# Side-chain swaps in an antibody against a bacterial toxin

Target, a bacterial toxin: MRELHQPARKHYQRDRLDDKAVLHAAEHVLNSRPLDDEDDPRRWLMIGVDPAGRLLEVVSLIFDDGYELIIHAMKARSQHLTDL

Starting antibody Fv, numbered sequentially along each chain: VH: QVQLLESGGKLVKPGGSLRLSCAASGFTFSDSRMIWIRQAPGKGLEWISYINPNGSRKIYADSLMGRFTISRDNAKNSLYLQMNSLRTEDTAVYYCARVQGNYGSSESSRGAIDHWGQGTLVTVSS VL: DIVMTQSPLSLPVTPGEPASISCRSSQSELNIYLLVLFEWYLQKPGQSPQLLIYLIVNRASGVPDRFSGSGSGTDFTLKISRVEAEDAGVYYCMQKLGGRRTFGGGTKVEIK

A model of the two together, with the target as the first chain:
Amino acid sequence: MRELHQPARKHYQRDRLDDKAVLHAAEHVLNSRPLDDEDDPRRWLMIGVDPAGRLLEVVSLIFDDGYELIIHAMKARSQHLTDL
Amino acid sequence: QVQLLESGGKLVKPGGSLRLSCAASGFTFSDSRMIWIRQAPGKGLEWISYINPNGSRKIYADSLMGRFTISRDNAKNSLYLQMNSLRTEDTAVYYCARVQGNYGSSESSRGAIDHWGQGTLVTVSS
Amino acid sequence: DIVMTQSPLSLPVTPGEPASISCRSSQSELNIYLLVLFEWYLQKPGQSPQLLIYLIVNRASGVPDRFSGSGSGTDFTLKISRVEAEDAGVYYCMQKLGGRRTFGGGTKVEIK
């Protein structure tokens, strides 16, 4: 039910993140918050852990039917770590 | 087949009121998000309003200044647009449209406007 | 207030040649890579609009693979690799943000 948006892959691959790291972090979320208060879909910011123990920021579109599309990923910024 | 059929467009005088209807078939209307979009003659597309499946959330373009009301009757598979205090600049073809919320298929257009009616012409002129 | 600016306004194209249409959003989100609810629509002469591309890059069902979408941030492009006569019409971009939808002003594609 979770897919990677192809434009997002191009961006996070520049940061030396692969698909497995991003998908793992999206499945192992430490904290999350909505970026939208809209109905369908809405953007969610998640802080998750990849297989190497790195903290990643992952933004997903979450649809009412449970479909999830990862639209952004990067190594977590210190600013967002204080929000944990 | 998904079908959307608008009706109720006619000539009205400025300051008047008009109610548009949209009859839906070929899909589960009560599960669908619906919108109104208009197109003035020779002009581009303008989003007007949105309504969620149970009607509890309604959103309007700011340009309407509170003059229009979207509603739905799920028992009748019908979408409505009540237009009040009509102005000449409201002259347009009015489309009802479905926002895709289809579940599960790779052919899903997830959140896009996947079906449009043929439109109904509203003319506001003295 | 989001403004979607399309260019060119009119695009005469010879059949078989490529075409490219640009759309720019006035949105100034801090992380512009999050602006992905972006679509292209075609209105053929005398018809209602039809969906071509959603989520910047995804072709809608039944849309030929000669159509492709790209873009990031606030700049988006629709390309037609080999224009056919049936591609004539007005192309509109649209961005959804905050529950609101904003269409571009349109690009008229004419087949020469």
């Amino acid at each position: 039910m979770r897919e990677l948006h192809q434009p997002a892959r191009k961006h996070y691959q520049r940061d030396r993140l692969d698909d497995k790291a991003v998908l793992h972090a999206a499945e192992h979320v430490l904290n999350s918050r909505p970026l939208d208060d809209e109905d369908d879909p809405r953007r969610w910011l998640m802080i998750g852990v990849d297989p190497a123990g790195r903290l990643l920021e992952v933004v997903s579109l979450i649809f009412d039917d449970g479909y999830e599309l990862i639209i952004h990923a990067m190594k977590a910024r210190s600013q967002h770590l204080t929000d944990l | 087949q998904v079908q959307l059929l608008e009706s109720g467009g006619k000539l009205v005088k400025p300051g008047g009121s008009l109610r548009l209807s949209c009859a839906a078939s070929g899909f589960t209307f009560s599960d669908s998000r619906m919108i109104w979009i208009r197109q003035a003659p020779g002009k581009g597309l303008e989003w007007i309003s949105y309504i969620n499946p149970n009607g509890s959330r309604k959103i309007y373009a700011d340009s309407l200044m509170g003059r229009f009301t979207i509603s739905r009757d799920n028992a009748k598979n019908s979408l409505y647009l009540q237009m009040n205090s009509l102005r000449t600049e409201d002259t347009a073809v009015y489309y009802c449209a479905r926002v895709q919320g289809n579940y599960g298929s790779s052919e899903s257009s997830r959140g896009a406007i996947d079906h449009w009616g043929q439109g109904t012409l509203v003319t506001v002129s003295s | 207030d989001i403004v979607m600016t399309q260019s060119p306004l009119s695009l005469p194209v010879t059949p078989g040649e490529p075409a490219s249409i640009s759309c720019r959003s006035s949105q100034s989100e801090l992380n512009i890579y999050l602006l992905v609810l972006f679509e292209w629509y075609l209105q053929k002469p005398g018809q209602s609009p039809q969906l071509l591309i959603y989520l910047i890059v995804n072709r809608a069902s039944g849309v030929p693979d000669r159509f492709s979408g790209s873009g990031s941030g606030t700049d988006f492009t629709l390309k037609i690799s080999r224009v056919e006569a049936e591609d004539a019409g007005v192309y509109y971009c649209m961005q959804k943000l905050g529950g609101r939808r904003t269409f571009g002003g349109g690009t008229k594609v004419e087949i020469k």

All structures and outcomes here are computational predictions, not measurements.

## Trial 1: VL Leu55 to Ile

Q: Predict how VL Leu55 to Ile affects complex formation.

A: It is predicted to be disfavoured. Both side chains pack from CDR-L2 against target Leu69, but the backbone hydrogen bond to target His5 disappears. Isoleucine's branch near the main chain may disturb that bond.

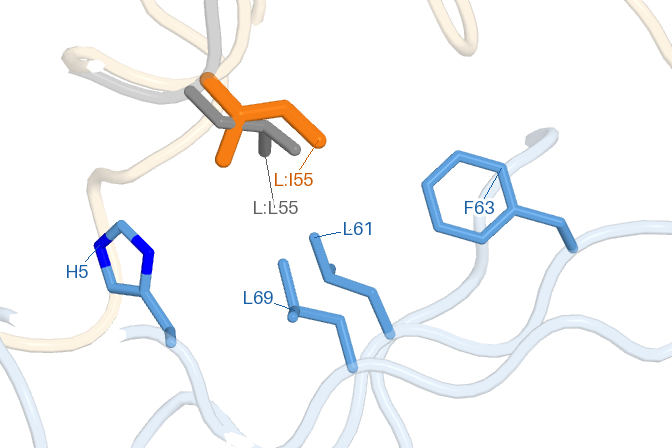
VL Leu55 to Ile near target His5 and Leu69, with the old side chain gray, the new orange and target residues blue. Each close-up shows one of several predicted models, with close polar atoms joined by dashes; the text follows the consensus of the predictions, so the two can differ.

## Trial 2: VH Ile59 to Tyr, VL Leu37 to Asp

Q: Do VH Ile59 to Tyr and VL Leu37 to Asp strengthen binding?

A: No, predicted binding weakens. VH Tyr59 only grazes target Glu38. VL Asp37 trades CDR-L1 packing on target Pro41 for a salt bridge to target Arg43, which VL Glu29 loses, so the charge pairing may merely relocate.

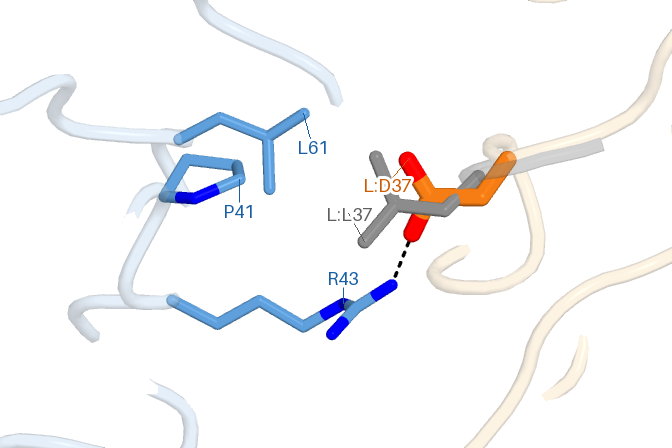
VL Leu37 to Asp near target Pro41 and Arg43.

## Trial 3: VL Ile56 to Ala, VL Gly98 to Leu

Q: With VL Ile56 to Ala and VL Gly98 to Leu, how would the binder fare?

A: Likely far worse than the best design so far. Originally, VL Ile56 brushes target His5 and VL Gly98 has no lasting contact. The variant yields no reliable bound structure, leaving the cause unexplained.

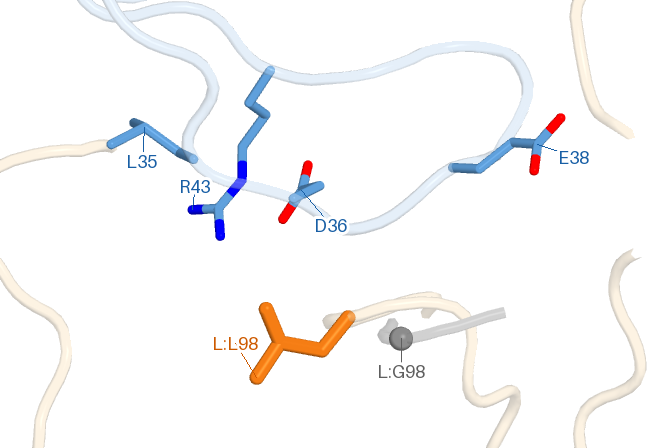
VL Gly98 to Leu near target Asp36, Glu38 and Arg43.

## Trial 4: VL Gly99 to Asn

Q: Predict the effect of VL Gly99 to Asn on complex formation.

A: It is predicted to be disfavoured. In CDR-L3, glycine has no steady contact and asparagine only skims target Glu38 and Asp39. Meanwhile CDR-L1 loses links to target His11, Arg43 and His72, suggesting that the added side chain unsettles the neighbouring loop.

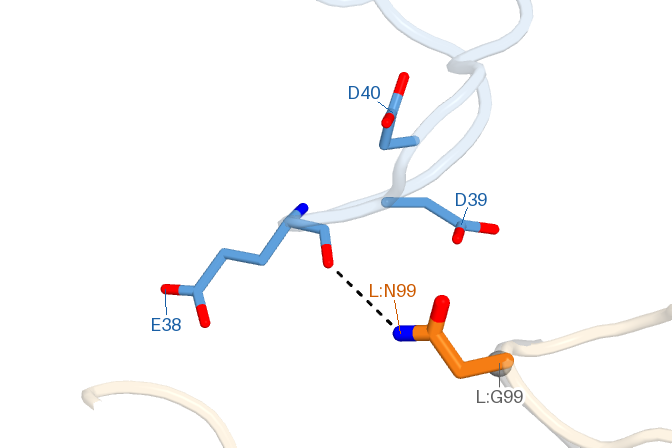
VL Gly99 to Asn near target Glu38 and Asp39.

## Trial 5: VL Leu34 to Ser

Q: Does VL Leu34 to Ser bring stronger binding?

A: No, modelled binding weakens. This CDR-L1 leucine rests against target Arg43, Val59, Ile71 and His72. Serine holds none of them and the antibody shifts, probably because a small polar group cannot cover this partly hydrophobic strand surface.

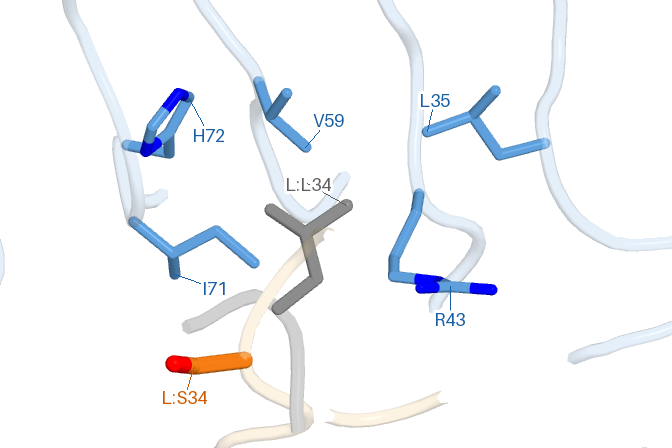
VL Leu34 to Ser near target Arg43, Val59, Ile71 and His72.

## Trial 6: VH Asn102 to Gly

Q: Were the binder to carry VH Asn102 to Gly, how would it fare?

A: Likely better, and the swap is carried forward. Asparagine in CDR-H3 hardly reaches target Asp65, whereas glycine hydrogen-bonds to it through the backbone. VH Tyr103 also gains hydrogen bonds to target Met1 and Asp65. Removing the side chain seems to let the loop settle closer, outweighing lost contacts with target Asp40, Phe63 and Asp64.

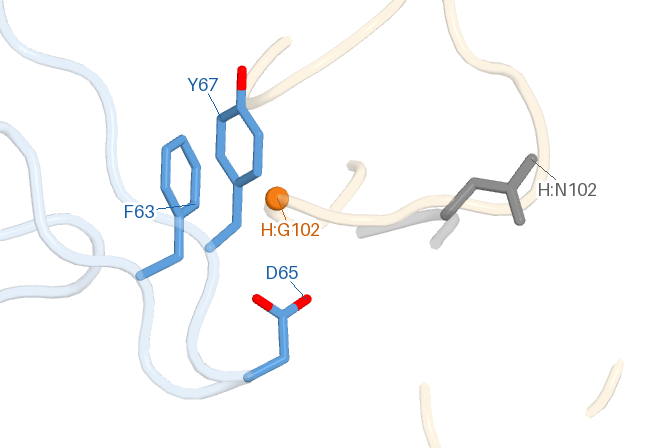
VH Asn102 to Gly near target Phe63, Asp65 and Tyr67.

## Trial 7: VH Gly111 to Asn, VL Ile32 to Tyr

Q: Predict how VH Gly111 to Asn with VL Ile32 to Tyr affects complex formation.

A: It is predicted to be about unchanged, and neither swap is kept. Both positions previously offered little contact. VH Asn111 now hydrogen-bonds to the target Asp40 backbone and packs on Pro41, while VL Tyr32 engages target His11 and His72. However, the antibody shifts and CDR-H3 loses hydrogen bonds to target Met1 and Asp65, perhaps cancelling the gains.

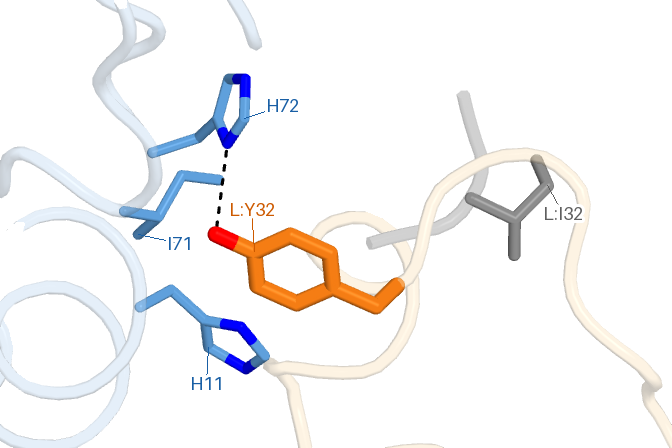
VL Ile32 to Tyr near target His11 and His72.

## Trial 8: VH Gly111 to Leu, VL Asn31 to Lys

Q: Do VH Gly111 to Leu and VL Asn31 to Lys tighten binding?

A: No, predicted binding is much weaker. VH Leu111 adds packing on target Asp40, Pro41 and Phe63, while neither residue at VL 31 holds the target. The CDR-H3 bonds to target Met1 and Asp65 vanish again. Bulk at VH 111 may displace that loop, though neither swap is tested alone.

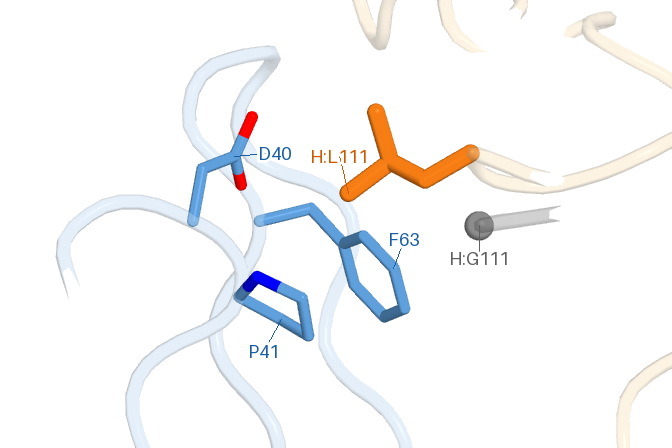
VH Gly111 to Leu near target Asp40, Pro41 and Phe63.

## Trial 9: VH Arg33 to Lys, VL Leu34 to Ile

Q: How would a binder with VH Arg33 to Lys and VL Leu34 to Ile fare?

A: Likely worse. Lysine preserves the CDR-H1 salt bridge to target Asp40. Isoleucine retains target Arg43 but misses Val59, Ile71 and His72, so shape may matter as well as hydrophobicity. CDR-H3 also loses bonds, and either swap could be responsible.

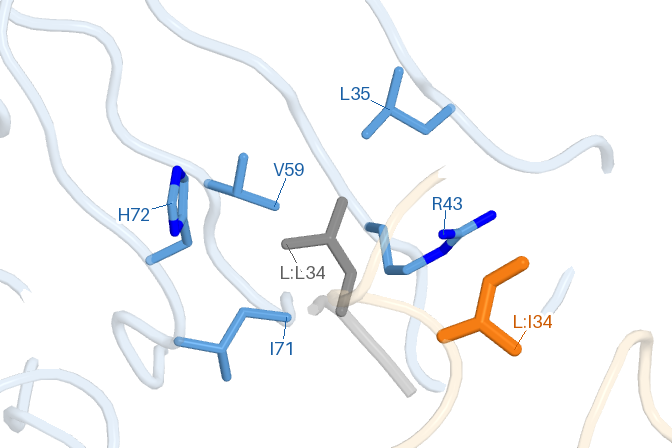
VL Leu34 to Ile near target Arg43, Val59, Ile71 and His72.

## Trial 10: VL Ile32 to Tyr, VL Tyr33 to Pro

Q: Predict the effect of VL Ile32 to Tyr with VL Tyr33 to Pro on complex formation.

A: It is predicted to be favoured, and both swaps are carried forward. Where isoleucine had no steady partner, VL Tyr32 packs on target Leu35, Leu45, Val59 and His72 and hydrogen-bonds to Glu57, Arg77 and His80. Its ring and hydroxyl suit this mixed pocket.

VL Pro33 keeps the old tyrosine's contact with target His72, adding packing on Ile71 and a backbone hydrogen bond to Arg43. VL Tyr32 does not reach this pocket in trial 7, so proline may shape CDR-L1 to place it there.

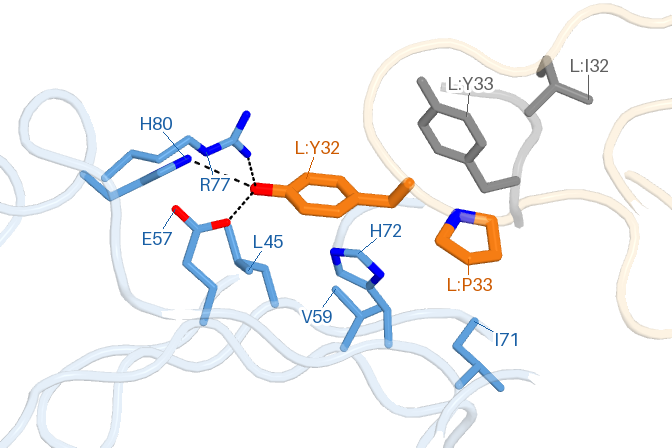
VL Ile32 to Tyr and Tyr33 to Pro near target Leu45, Glu57, Val59, His72, Arg77 and His80.

## Trial 11: VH Arg110 to Tyr

Q: Does VH Arg110 to Tyr bring stronger binding?

A: No, predicted binding weakens greatly. This CDR-H3 arginine forms a salt bridge with target Glu3 and a hydrogen bond with Tyr67. Tyrosine packs on target Phe63, Tyr67 and Leu69 but makes neither bond. Extra packing apparently cannot replace the charged group.

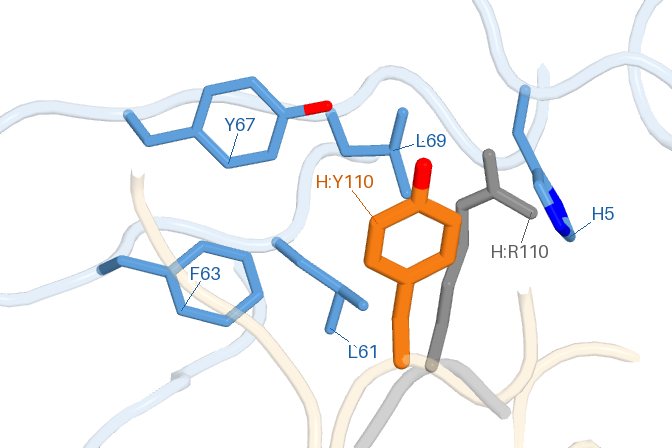
VH Arg110 to Tyr near target Phe63, Tyr67 and Leu69.

## Trial 12: VL Lys96 to Leu

Q: Were the binder to carry VL Lys96 to Leu, how would it fare?

A: Likely far worse. From CDR-L3, lysine forms a salt bridge with target Asp39 and hydrogen-bonds to the Asp40 backbone. Leucine makes no lasting contact, presumably having nothing to offer this acidic loop.

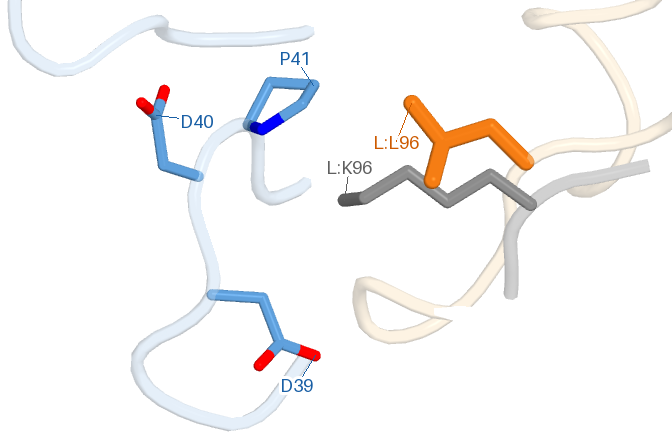
VL Lys96 to Leu near target Asp39, Asp40 and Pro41.

## Trial 13: VH Gly102 to Leu

Q: Predict how VH Gly102 to Leu affects complex formation.

A: It is predicted to be disfavoured. Leucine loses glycine's backbone bond and just brushes target Asp65, while VH Tyr103 loses its bonds to target Met1 and Asp65. As with the original asparagine, a side chain seems to obstruct close approach.

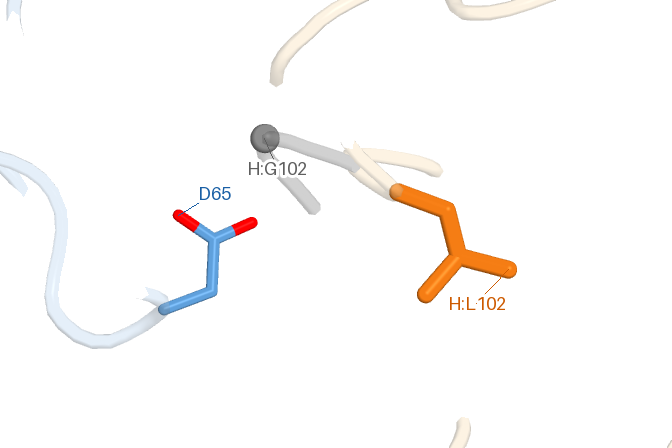
VH Gly102 to Leu near target Asp65.

## Trial 14: VH Gly102 to Pro, VL Gly99 to Lys

Q: Do VH Gly102 to Pro and VL Gly99 to Lys strengthen binding?

A: No, modelled binding is far weaker. Proline lacks a backbone NH to donate and loses target Asp65. Lysine exchanges glycine's backbone bond to target Asp39 for a salt bridge to Asp37, and the antibody shifts. Both swaps may contribute, since other replacements of either glycine also fare worse.

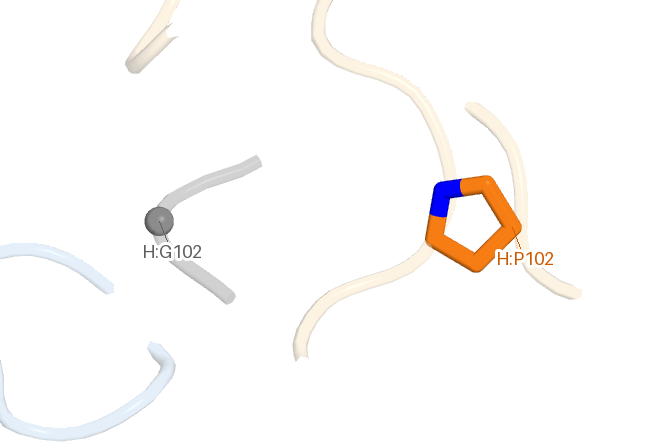
VH Gly102 to Pro, with no target residue close enough to draw.

## Trial 15: VH Arg110 to Tyr, VL Lys96 to Tyr

Q: With VH Arg110 to Tyr and VL Lys96 to Tyr, how would the binder fare?

A: Likely far worse. VL Tyr96 hydrogen-bonds to target Asp39 and Asp40 and packs on Pro41, but the salt bridges to target Asp39 and Glu3 are both gone. The VH swap alone is already very costly, so the effect of VL Tyr96 remains uncertain.

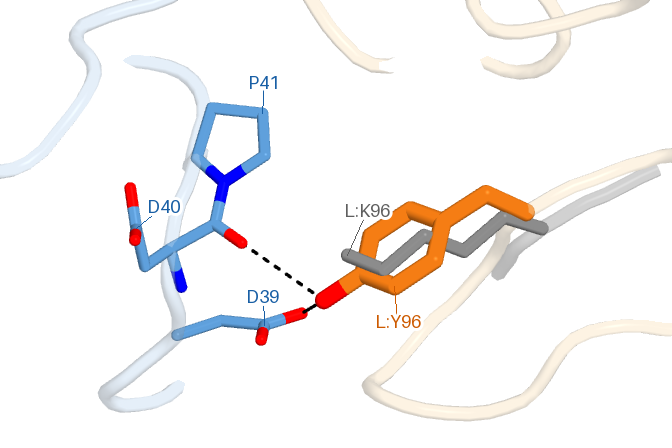
VL Lys96 to Tyr near target Asp39, Asp40 and Pro41.

## Trial 16: VL Leu34 to Glu, VL Val36 to Tyr

Q: Predict the effect of VL Leu34 to Glu with VL Val36 to Tyr on complex formation.

A: It is predicted to be strongly disfavoured. Glutamate trades packing on target Arg43 for a hydrogen bond to His72, tyrosine loses valine's hold on target Ile71, and VL Pro33 loses its backbone bond. Together, the charge and bulk probably disrupt the fit of CDR-L1.

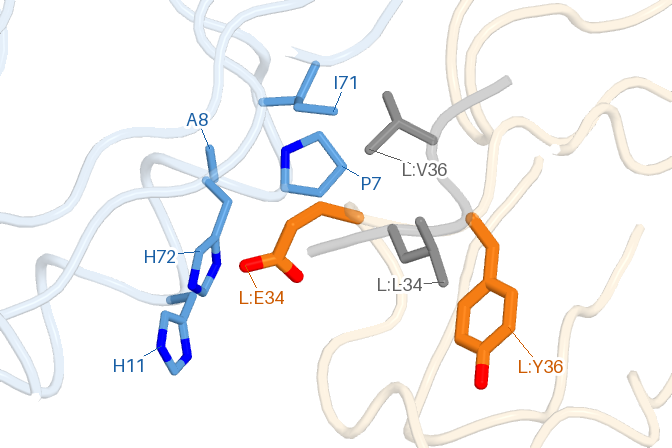
VL Leu34 to Glu and Val36 to Tyr near target His11, Ile71 and His72.

## Trial 17: VL Leu37 to Ile

Q: Does VL Leu37 to Ile bring stronger binding?

A: No, predicted binding roughly matches the best design so far, which stays unchanged. Isoleucine keeps the packing on target Pro41 and adds Leu61. Either hydrophobic shape seems to fit.

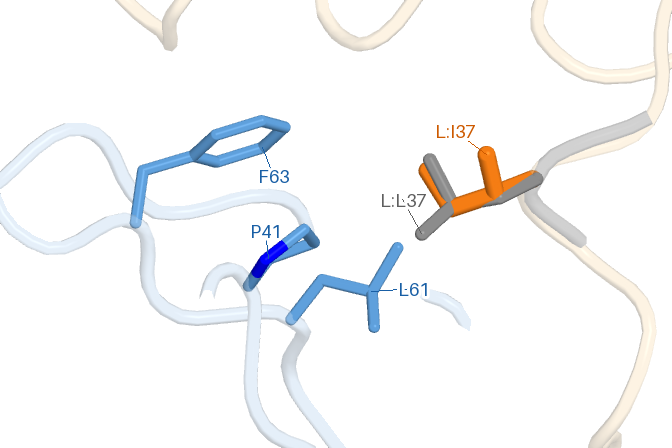
VL Leu37 to Ile near target Pro41 and Leu61.

## The best design overall

The trial 10 design carries VH Asn102 to Gly, VL Ile32 to Tyr and VL Tyr33 to Pro. It is predicted to bind far better than the start, with a confidently modelled interface.

Final sequence: VH: QVQLLESGGKLVKPGGSLRLSCAASGFTFSDSRMIWIRQAPGKGLEWISYINPNGSRKIYADSLMGRFTISRDNAKNSLYLQMNSLRTEDTAVYYCARVQGGYGSSESSRGAIDHWGQGTLVTVSS VL: DIVMTQSPLSLPVTPGEPASISCRSSQSELNYPLLVLFEWYLQKPGQSPQLLIYLIVNRASGVPDRFSGSGSGTDFTLKISRVEAEDAGVYYCMQKLGGRRTFGGGTKVEIK

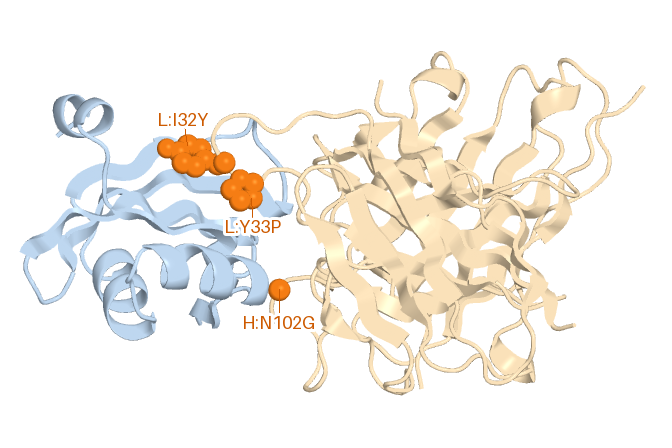
The final complex, with the target pale blue, the binder pale orange and changed side chains as orange spheres.

## What this target wants

The predictions favour positive side chains facing the target's acidic residues: VH Arg110 at Glu3, VL Lys96 at Asp39, and VH Arg33 at Asp40. They favour glycine at VH 102, where the backbone and neighbouring VH Tyr103 engage target Asp65.

In CDR-L1, they favour VL Tyr32 paired with Pro33, filling the mixed pocket around target Val59 and His72. Aliphatic side chains suit the surrounding surface: leucine at VL 34 and 55, valine at VL 36, and leucine or isoleucine at VL 37.

They argue against neutralising VH 110 or VL 96, replacing the glycines at VH 102 or VL 99, and making VL 34 polar. New contacts seldom help when they cost existing salt bridges or backbone hydrogen bonds.